# Side-chain swaps in an antibody against a LuxR-family regulator

The binder covers a patch of helices and neighbouring loops, both greasy and charged, on a LuxR-family transcriptional regulator from Bacillales. All structures and binding effects here come from computation and should not be taken as laboratory results.

Target: MADGADQMSMTIHVGGMSRMEAIPHARPLSPREKEVALLIARGYKDEEISKALYISRRRVGEIVCTIKEKWHVRSRVEIGVMVYHLGWLVFNEVRAE

Starting antibody Fv: VH: QVQLVQSGAEVKKPGASVKVSCKASGYISDLDYIHWVRQAPGQGLEWIGKIKPGSGKTHFNQKFEDRATLTVDRSTSTVYMELSSLRSEDTAVYYCAKQTVIKINYWGQGTTVTVSS VL: DIQMTQSPSSLSASVGDRVTITCRTSGNVYIELAWYQQKPGKAPKLLIYNANFLGDAVPSRFSGSGSGTDYTLTISSLQPEDFATYYCQHIYRNPITFGGGTKVEIK

The two are predicted to dock like this:
């Protein structure tokens, strides 16, 4: 199956056993929405995302709202958690500039 | 939305220097980098270095560090790459490319530099 | 420095074939890997960034996958306009490096 919006399969295990959680009914993100989600997970604020993508801050806010709706999450923190969960960003030591 | 337009072809003799310009048609964000990449005839892509126009900070491939200079003129949104002590093996197409935070998605058309006696 | 090894260096395929190109890195690049297409006399064009995100206006027949030190570009159904050379490139740390390229020829 898909990762969230990207066809990734997810599974829930009862009883506390460690498994990747299935996210039923998550809808796929558009290419721009994926880009915004990735930038959120990298720690960029709305103004910085606005500058990086050459779109208005209002448009960034609308995109963030849409991501939350599609992923059934309430906060930017949860967007960041989802990005790492889906493997769109991985922890590393230090990134180059 | 952003276009990078480079200066025209150059023919140089060994030992000379060349300065290639790269002009952006739009706003360059403080978060952007401009990269320089070259390609010798029939060869692959070789990274020369990058400059952050907002700060002027540069990073170079060690191979070029002692011969390459990157500068920016913020008033004209133009970045320059100068390569000194030219040799015949410096004959290549030189590209500038703009990195927006997570991707390098805008490339100049390339500038052919020919070094010959 | 992180070395990028592409394979194969060249290939020939028919229209409609599934084409797979690999890129192996000498150290982990943490999915900060891109794929470019280059046609003769033209600048490189971004196809894939962050290992599997499509670039702007890139056809969906192109896809990327991989993690760690092993990455793959796939063209699901080769088209005549896909005759080109393909390069992988990481942006994880300086110096930024490219693979040696894979030339794709249409039979």
């Amino acid at each position: 199956m898909a990762d969230g919006a990207d066809q990734m399969s997810m599974t829930i295990h009862v009883g506390g056993m460690s498994r990747m959680e299935a996210i039923p009914h998550a809808r796929p993100l558009s290419p721009r929405e994926k880009e915004v989600a990735l930038l959120i997970a990298r720690g960029y604020k709305d103004e910085e995302i606005s500058k990086a993508l050459y779109i208005s801050r209002r448009r960034v806010g609308e995109i963030v709202c849409t991501i939350k709706e599609k992923w059934h999450v309430r906060s930017r923190v949860e967007i960041g958690v989802m990005v790492y969960h889906l493997g769109w960003l991985v922890f590393n030591e230090v990134r180059a500039e | 939305q952003v276009q990078l337009v480079q200066s025209g072809a150059e023919v140089k003799k060994p030992g000379a220097s060349v300065k290639v310009s790269c002009k952006a048609s739009g706003y360059i964000s403080d978060l952007d980098y401009i990269h320089w990449v070259r390609q010798a005839p029939g060869q692959g892509l070789e990274w020369i270095g990058k400059i952050k126009p907002g700060s002027g900070k540069t990073h170079f491939n060690q191979k070029f560090e002692d011969r390459a200079t990157l500068t920016v003129d913020r008033s004209t949104s133009t970045v320059y790459m100068e390569l000194s002590s030219l040799r015949s093996e410096d004959t290549a197409v030189y590209y500038c490319a703009k990195q927006t935070v997570i991707k390098i998605n805008y490339w100049g058309q390339g500038t052919t530099v020919t070094v010959s006696s | 420095d992180i070395q990028m090894t592409q394979s194969p260096s060249s290939l020939s395929a028919s229209v409609g074939d599934r084409v797979t190109i690999t890129c192996r890195t000498s150290g982990n690049v943490y999915i900060e890997l891109a794929w470019y297409q280059q046609k003769p006399g033209k600048a490189p064009k971004l196809l894939i960034y962050n290992a599997n995100f499509l670039g702007d206006a890139v056809p969906s027949r192109f896809s990327g996958s991989g993690s760690g030190t092993d990455y793959t570009l796939t063209i699901s159904s080769l088209q005549p306009e896909d005759f080109a050379t393909y390069y992988c490139q990481h942006i994880y740390r300086n110096p930024i490096t490219f693979g040696g390229g894979t030339k794709v020829e249409i039979k």

Binder residues are marked HC (heavy chain) or LC (light chain) and numbered sequentially along each chain; unmarked residues belong to the target. Each variant is compared with the template, the best design so far.

## LC I to V at position 31

LC I31, in CDR-L1, lies against W88, L89 and V90. In the computational model, does trimming it to valine tighten or loosen the complex?

Prediction: It tightens the complex, and this variant becomes the template. Valine only grazes G87, W88 and V90. The contacts alone do not explain the gain, though a smaller side chain may sit more easily beside this loop.

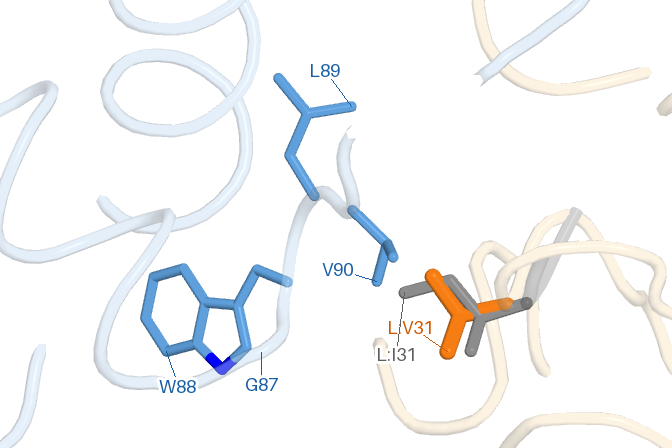
LC I to V at position 31 beside G87, W88, L89 and V90, with the old side chain gray, the new one orange and target residues blue. Throughout, dashed lines are the polar contacts of just the one model drawn; a bond that most other predictions lack is treated as absent in the text.

## HC I to L at position 102

HC I102, in CDR-H3, rests on L38, L39 and R42. Is the interaction likely to be reinforced by leucine here?

Prediction: Yes, likely reinforced, so the swap is kept. Leucine meets E35, L38 and L39, and its later branching may suit this helix better. Elsewhere, HC D30 gains a salt bridge with K51, while LC E32 loses one with R42.

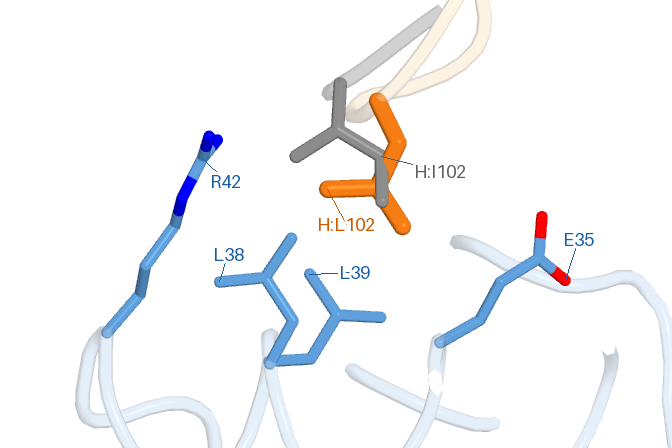
HC I to L at position 102, with E35, L38, L39 and R42.

## HC Y to H at position 27; LC V to I at 31 and Y to F at 49

HC Y27, in CDR-H1, leans on Y54, and LC V31 brushes G87 and W88. The framework residue LC Y49 lies against E35 and hydrogen-bonds to it. Would these swaps hurt how the binder sticks?

Prediction: Yes, they are predicted to hurt, and the template stands. HC H27 keeps Y54 and LC I31 touches W88 and L89, but LC F49 has no hydroxyl for E35, which now also has the like-charged LC D56 nearby. That change and the return of isoleucine may both contribute.

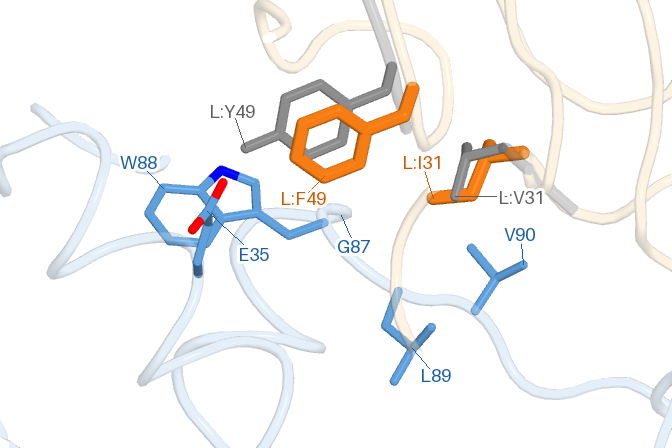
LC V to I at position 31 and Y to F at 49, with E35 and the G87–V90 loop.

## HC D to L at position 32 and T to H at 100; LC N to M at 50

HC D32 hydrogen-bonds to Y54, HC T100 skims A52 and Y54, and LC N50, in CDR-L2, bonds to the W88 backbone. Do these swaps disrupt association with the target?

Prediction: Yes, modelled association is severely disrupted, so the template stays. The variant cannot be placed reliably, leaving no contacts to read. Losing polar anchors is a plausible cause, but no single swap can be blamed.

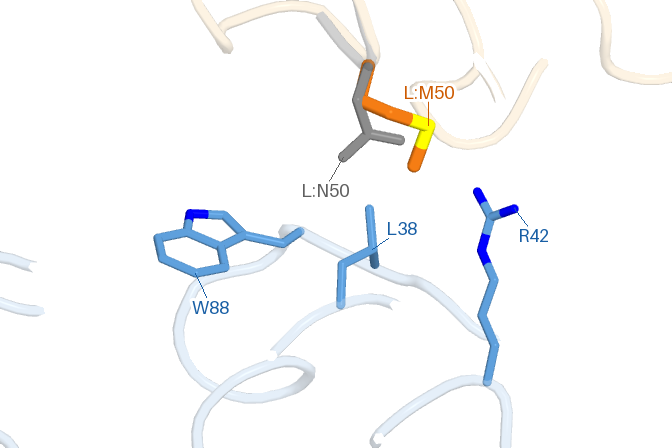
LC N to M at position 50, laid onto the earlier design's pose, with L38, R42 and W88.

## HC V to P at position 101

HC V101, in CDR-H3, nestles among L39, Y44 and A52. Does proline tighten or loosen the modelled complex?

Prediction: It loosens the complex and is dropped. Proline keeps Y44 and A52 and adds a backbone hydrogen bond to R42, but gives up L39, while LC Y49 loses E35. Its rigid ring probably fits this hydrophobic spot less well.

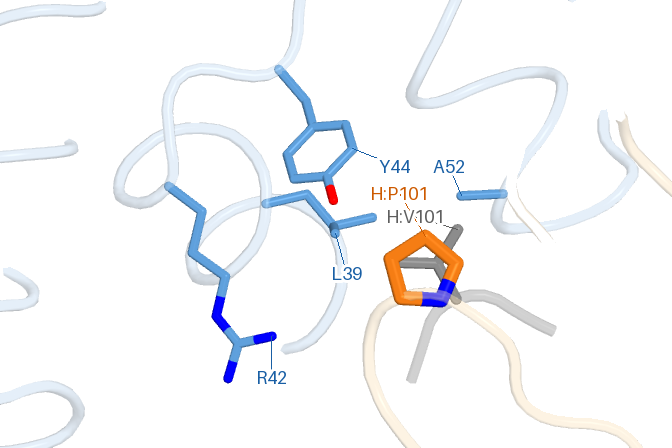
HC V to P at position 101, with L39, R42, Y44 and A52.

## LC F to W at position 53

LC F53, in CDR-L2, touches K34, L38 and W88. Is tryptophan likely to reinforce the interaction?

Prediction: No, it likely undermines it, and the template is retained. The larger ring keeps those partners and reaches E35, but LC Y49 stops lying against E35. The added bulk may crowd out a useful neighbour.

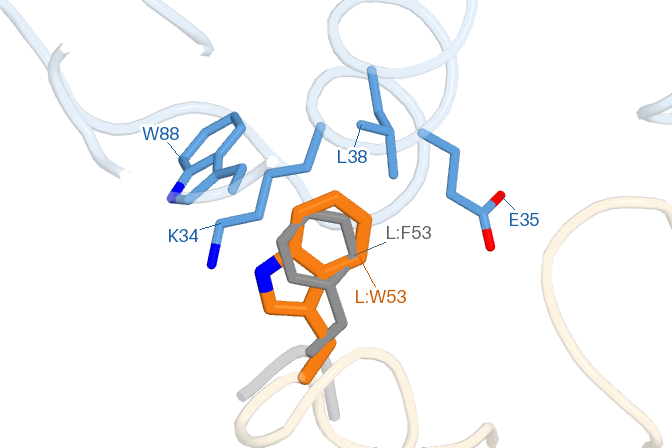
LC F to W at position 53, with K34, E35, L38 and W88.

## LC Y to G at position 30, N to M at 50 and F to L at 53

LC Y30, in CDR-L1, spreads over V90, F91 and N92. LC N50 bonds to the W88 backbone, and LC F53 contacts K34, L38 and W88. Would these swaps hurt the binder's hold?

Prediction: No, they should help, and all three enter the template. The binder shifts, with LC G30 lightly meeting G87, W88 and V90, and LC L53 resting on P31 and K34. LC M50 covers L38 and hydrogen-bonds to K34 through its backbone. Shedding aromatic bulk may permit a better seating, though this variant cannot apportion the credit.

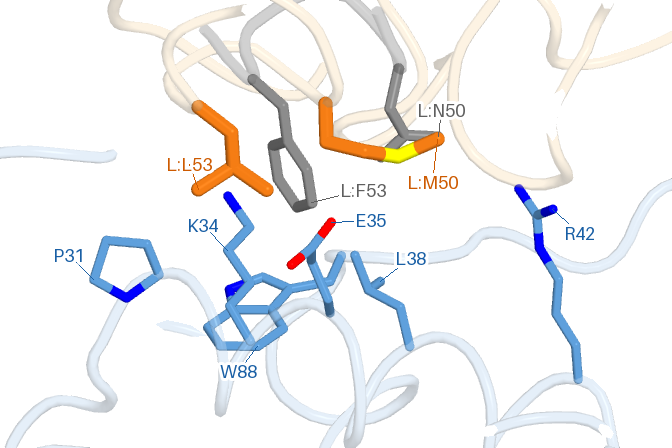
LC F to L at position 53 and N to M at 50, with P31, K34, E35, L38, R42 and W88.

## LC R to Y at position 93

LC R93, in CDR-L3, makes only glancing contact with N92. Does tyrosine disrupt association?

Prediction: Yes, computed association weakens, and arginine stays. Tyrosine reaches V94, the pose moves, and LC Y92 trades its hydrogen bonds with F91 and N92 for bonds with V90 and A96. The new arrangement appears to be a poorer exchange.

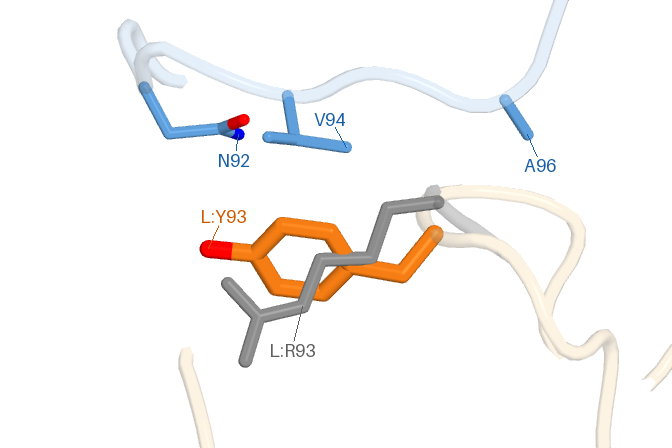
LC R to Y at position 93, with N92, V94 and A96.

## LC Y to N at position 49

LC Y49 offers E35 both its ring and a hydrogen bond. In the model, does asparagine tighten or loosen the complex?

Prediction: It loosens the complex, so the swap is discarded. Asparagine finds no lasting partner, and HC S29 and HC L31 slip off K51. Though polar, it is probably too short to reach E35.

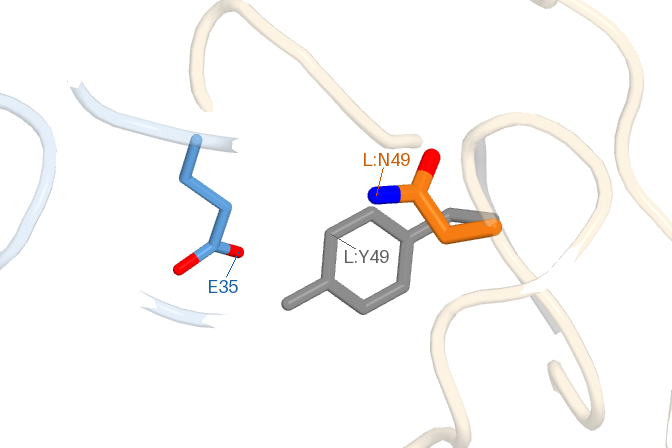
LC Y to N at position 49, with E35.

## HC D to Q at position 30 and L to D at 31; LC Y to R at 49

In CDR-H1, HC D30 forms a salt bridge with K51, and HC L31 contacts Y44, E48 and K51. LC Y49 holds E35. Is the interaction likely to be reinforced by these swaps?

Prediction: No, it is likely undermined badly, and the template holds. LC R49 pairs with E35, but neither new HC residue keeps a stable contact. One new salt bridge seems unable to repay those losses, and aspartate may be unwelcome near E48.

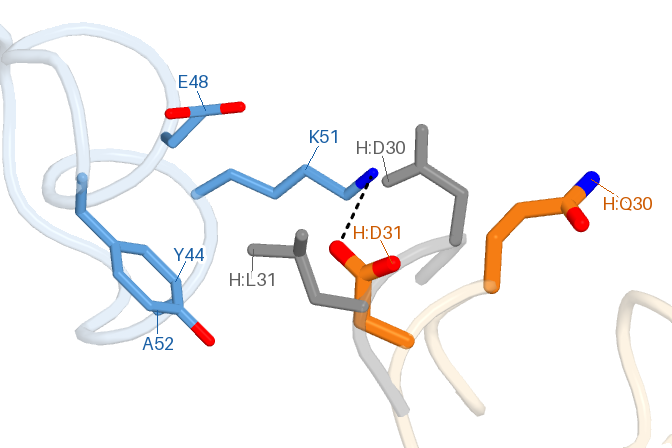
HC L to D at position 31 and D to Q at 30, with Y44, E48, K51 and A52.

## LC G to Y at position 30

LC G30 just skirts G87, W88 and V90. Would restoring tyrosine hurt how the binder sticks?

Prediction: Yes, it is predicted to hurt greatly, so glycine remains. Tyrosine touches V90 and N92, but the binder moves: LC N28 leaves V90 and HC L31 leaves K51. This lone reversal suggests that glycine matters by leaving room for the template's pose.

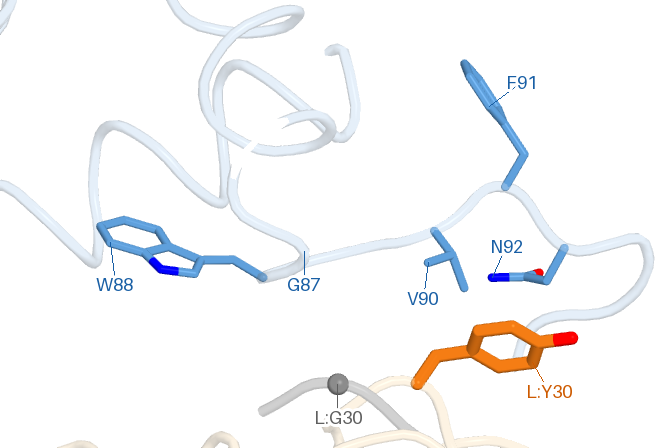
LC G to Y at position 30, with G87, W88, V90, F91 and N92.

## LC V to D at position 31, Y to K at 49 and Y to N at 92

LC V31 now contacts L38 and W88 and bonds backbone to backbone with W88. LC Y49 holds E35, while LC Y92, in CDR-L3, lies along V90 and N92 and hydrogen-bonds with F91 and N92. Do these swaps disrupt association?

Prediction: Yes, predicted association falls sharply, and the template is unchanged. LC D31 forms salt bridges with R19 and K34, as LC K49 does with E35, while LC N92 makes a backbone bond with A96. Exposed charge pairs compete with water and probably cannot replace the lost nonpolar contact. The HC D30 bridge to K51 also breaks.

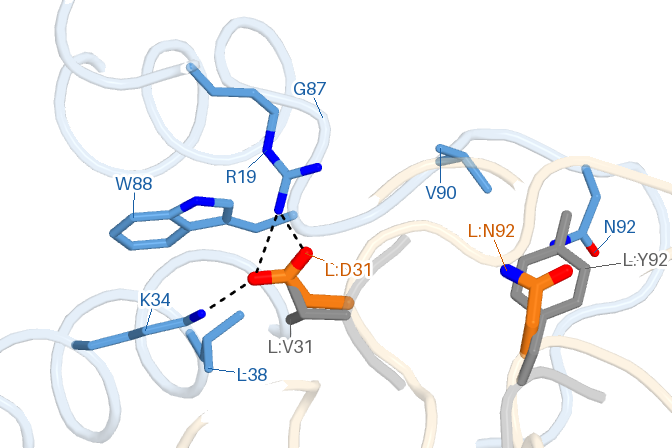
LC V to D at position 31 and Y to N at 92, with R19, K34, L38, G87, W88, V90 and N92.

## LC L to F at position 53

LC L53 sits against P31 and K34. Does returning to phenylalanine tighten or loosen the computed complex?

Prediction: It loosens it considerably, so leucine is kept. The ring meets K34, E35 and L38 but not P31, the pose shifts, and LC M50 loses its bond to K34. As with tryptophan, an aromatic side chain seems too bulky here.

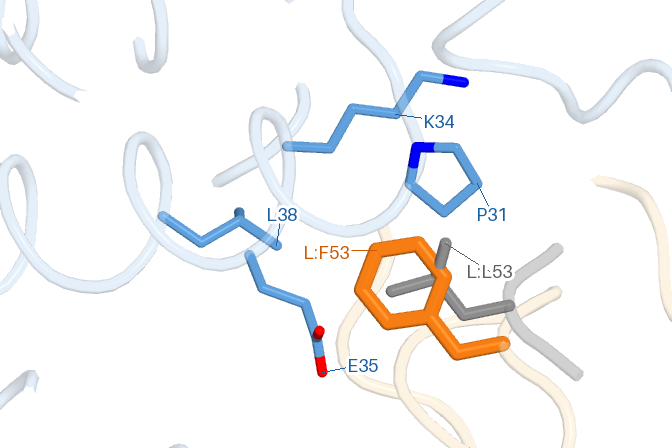
LC L to F at position 53, with P31, K34, E35 and L38.

## HC L to H at position 102

HC L102 rests on E35 and L39. Is histidine likely to reinforce the interaction?

Prediction: No, it likely undermines it, and the swap is set aside. Histidine touches E35, L38 and L39 and hydrogen-bonds to the E35 backbone. Burying a polar ring against leucines may cost more than that bond returns.

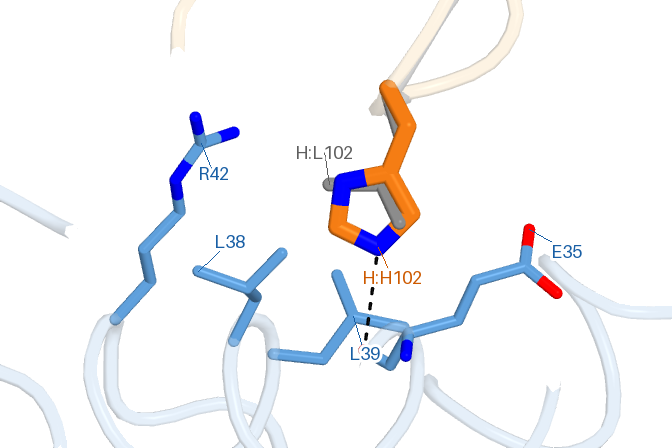
HC L to H at position 102, with E35, L38, L39 and R42.

## LC V to P at position 31, M to N at 50 and L to F at 53

LC V31 engages L38 and W88, LC M50 meets K34 and L38, and LC L53 touches P31 and K34. Would these swaps hurt the binder's grip?

Prediction: Yes, they are expected to hurt a great deal, and none is kept. The pose shifts, LC N50 bonds to the W88 backbone, and LC F53 meets K34, L38 and W88. LC P31 still touches W88 but lacks the amide hydrogen for a backbone bond. Phenylalanine is already costly alone, so the other swaps' share is unclear.

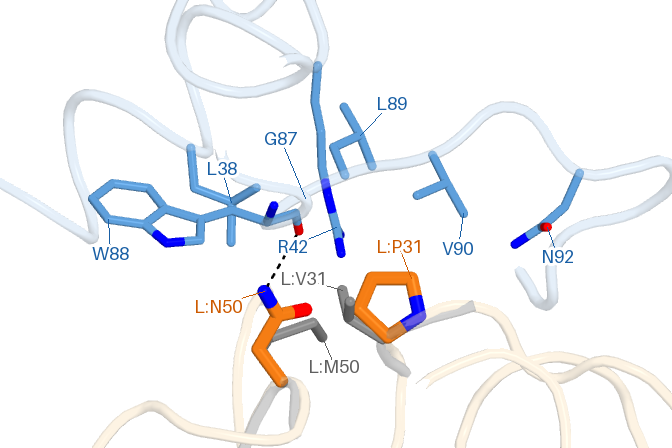
LC V to P at position 31 and M to N at 50, with the old binder laid onto the new pose beside L38, R42, G87–V90 and N92.

## What the target asks of a binder

The best design carries HC I to L at position 102 and LC Y to G at 30, I to V at 31, N to M at 50 and F to L at 53. Its interface is confidently modelled, and it is predicted to bind far better than the start.

Final design: VH: QVQLVQSGAEVKKPGASVKVSCKASGYISDLDYIHWVRQAPGQGLEWIGKIKPGSGKTHFNQKFEDRATLTVDRSTSTVYMELSSLRSEDTAVYYCAKQTVLKINYWGQGTTVTVSS VL: DIQMTQSPSSLSASVGDRVTITCRTSGNVGVELAWYQQKPGKAPKLLIYMANLLGDAVPSRFSGSGSGTDYTLTISSLQPEDFATYYCQHIYRNPITFGGGTKVEIK

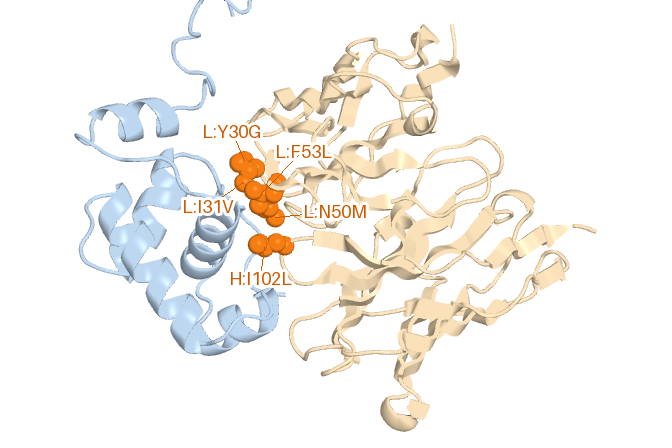
The whole final complex, with the target pale blue, the binder pale orange and side chains that differ from the start as orange spheres.

The predictions favor aliphatic side chains against the helical surface: HC V101 at L39, Y44 and A52, HC L102 at E35 and L39, and LC L53 at P31 and K34. LC M50 covers L38, though its own contribution is never isolated. Beside the W88 loop, they favor small residues, LC G30 and LC V31.

Around this core, the favored design keeps LC Y49 on E35, LC Y92 along V90–N92 with LC R93 beside it, and HC L31 near Y44. Salt bridges join HC D30 to K51 and LC E32 to R42.

The predictions argue against aromatic bulk at LC 30 and 53, tyrosine at LC 93, proline at HC 101, histidine at HC 102, and combinations that trade close packing for new charges. A swap that adds a contact can still weaken the modelled complex when it unseats its neighbours.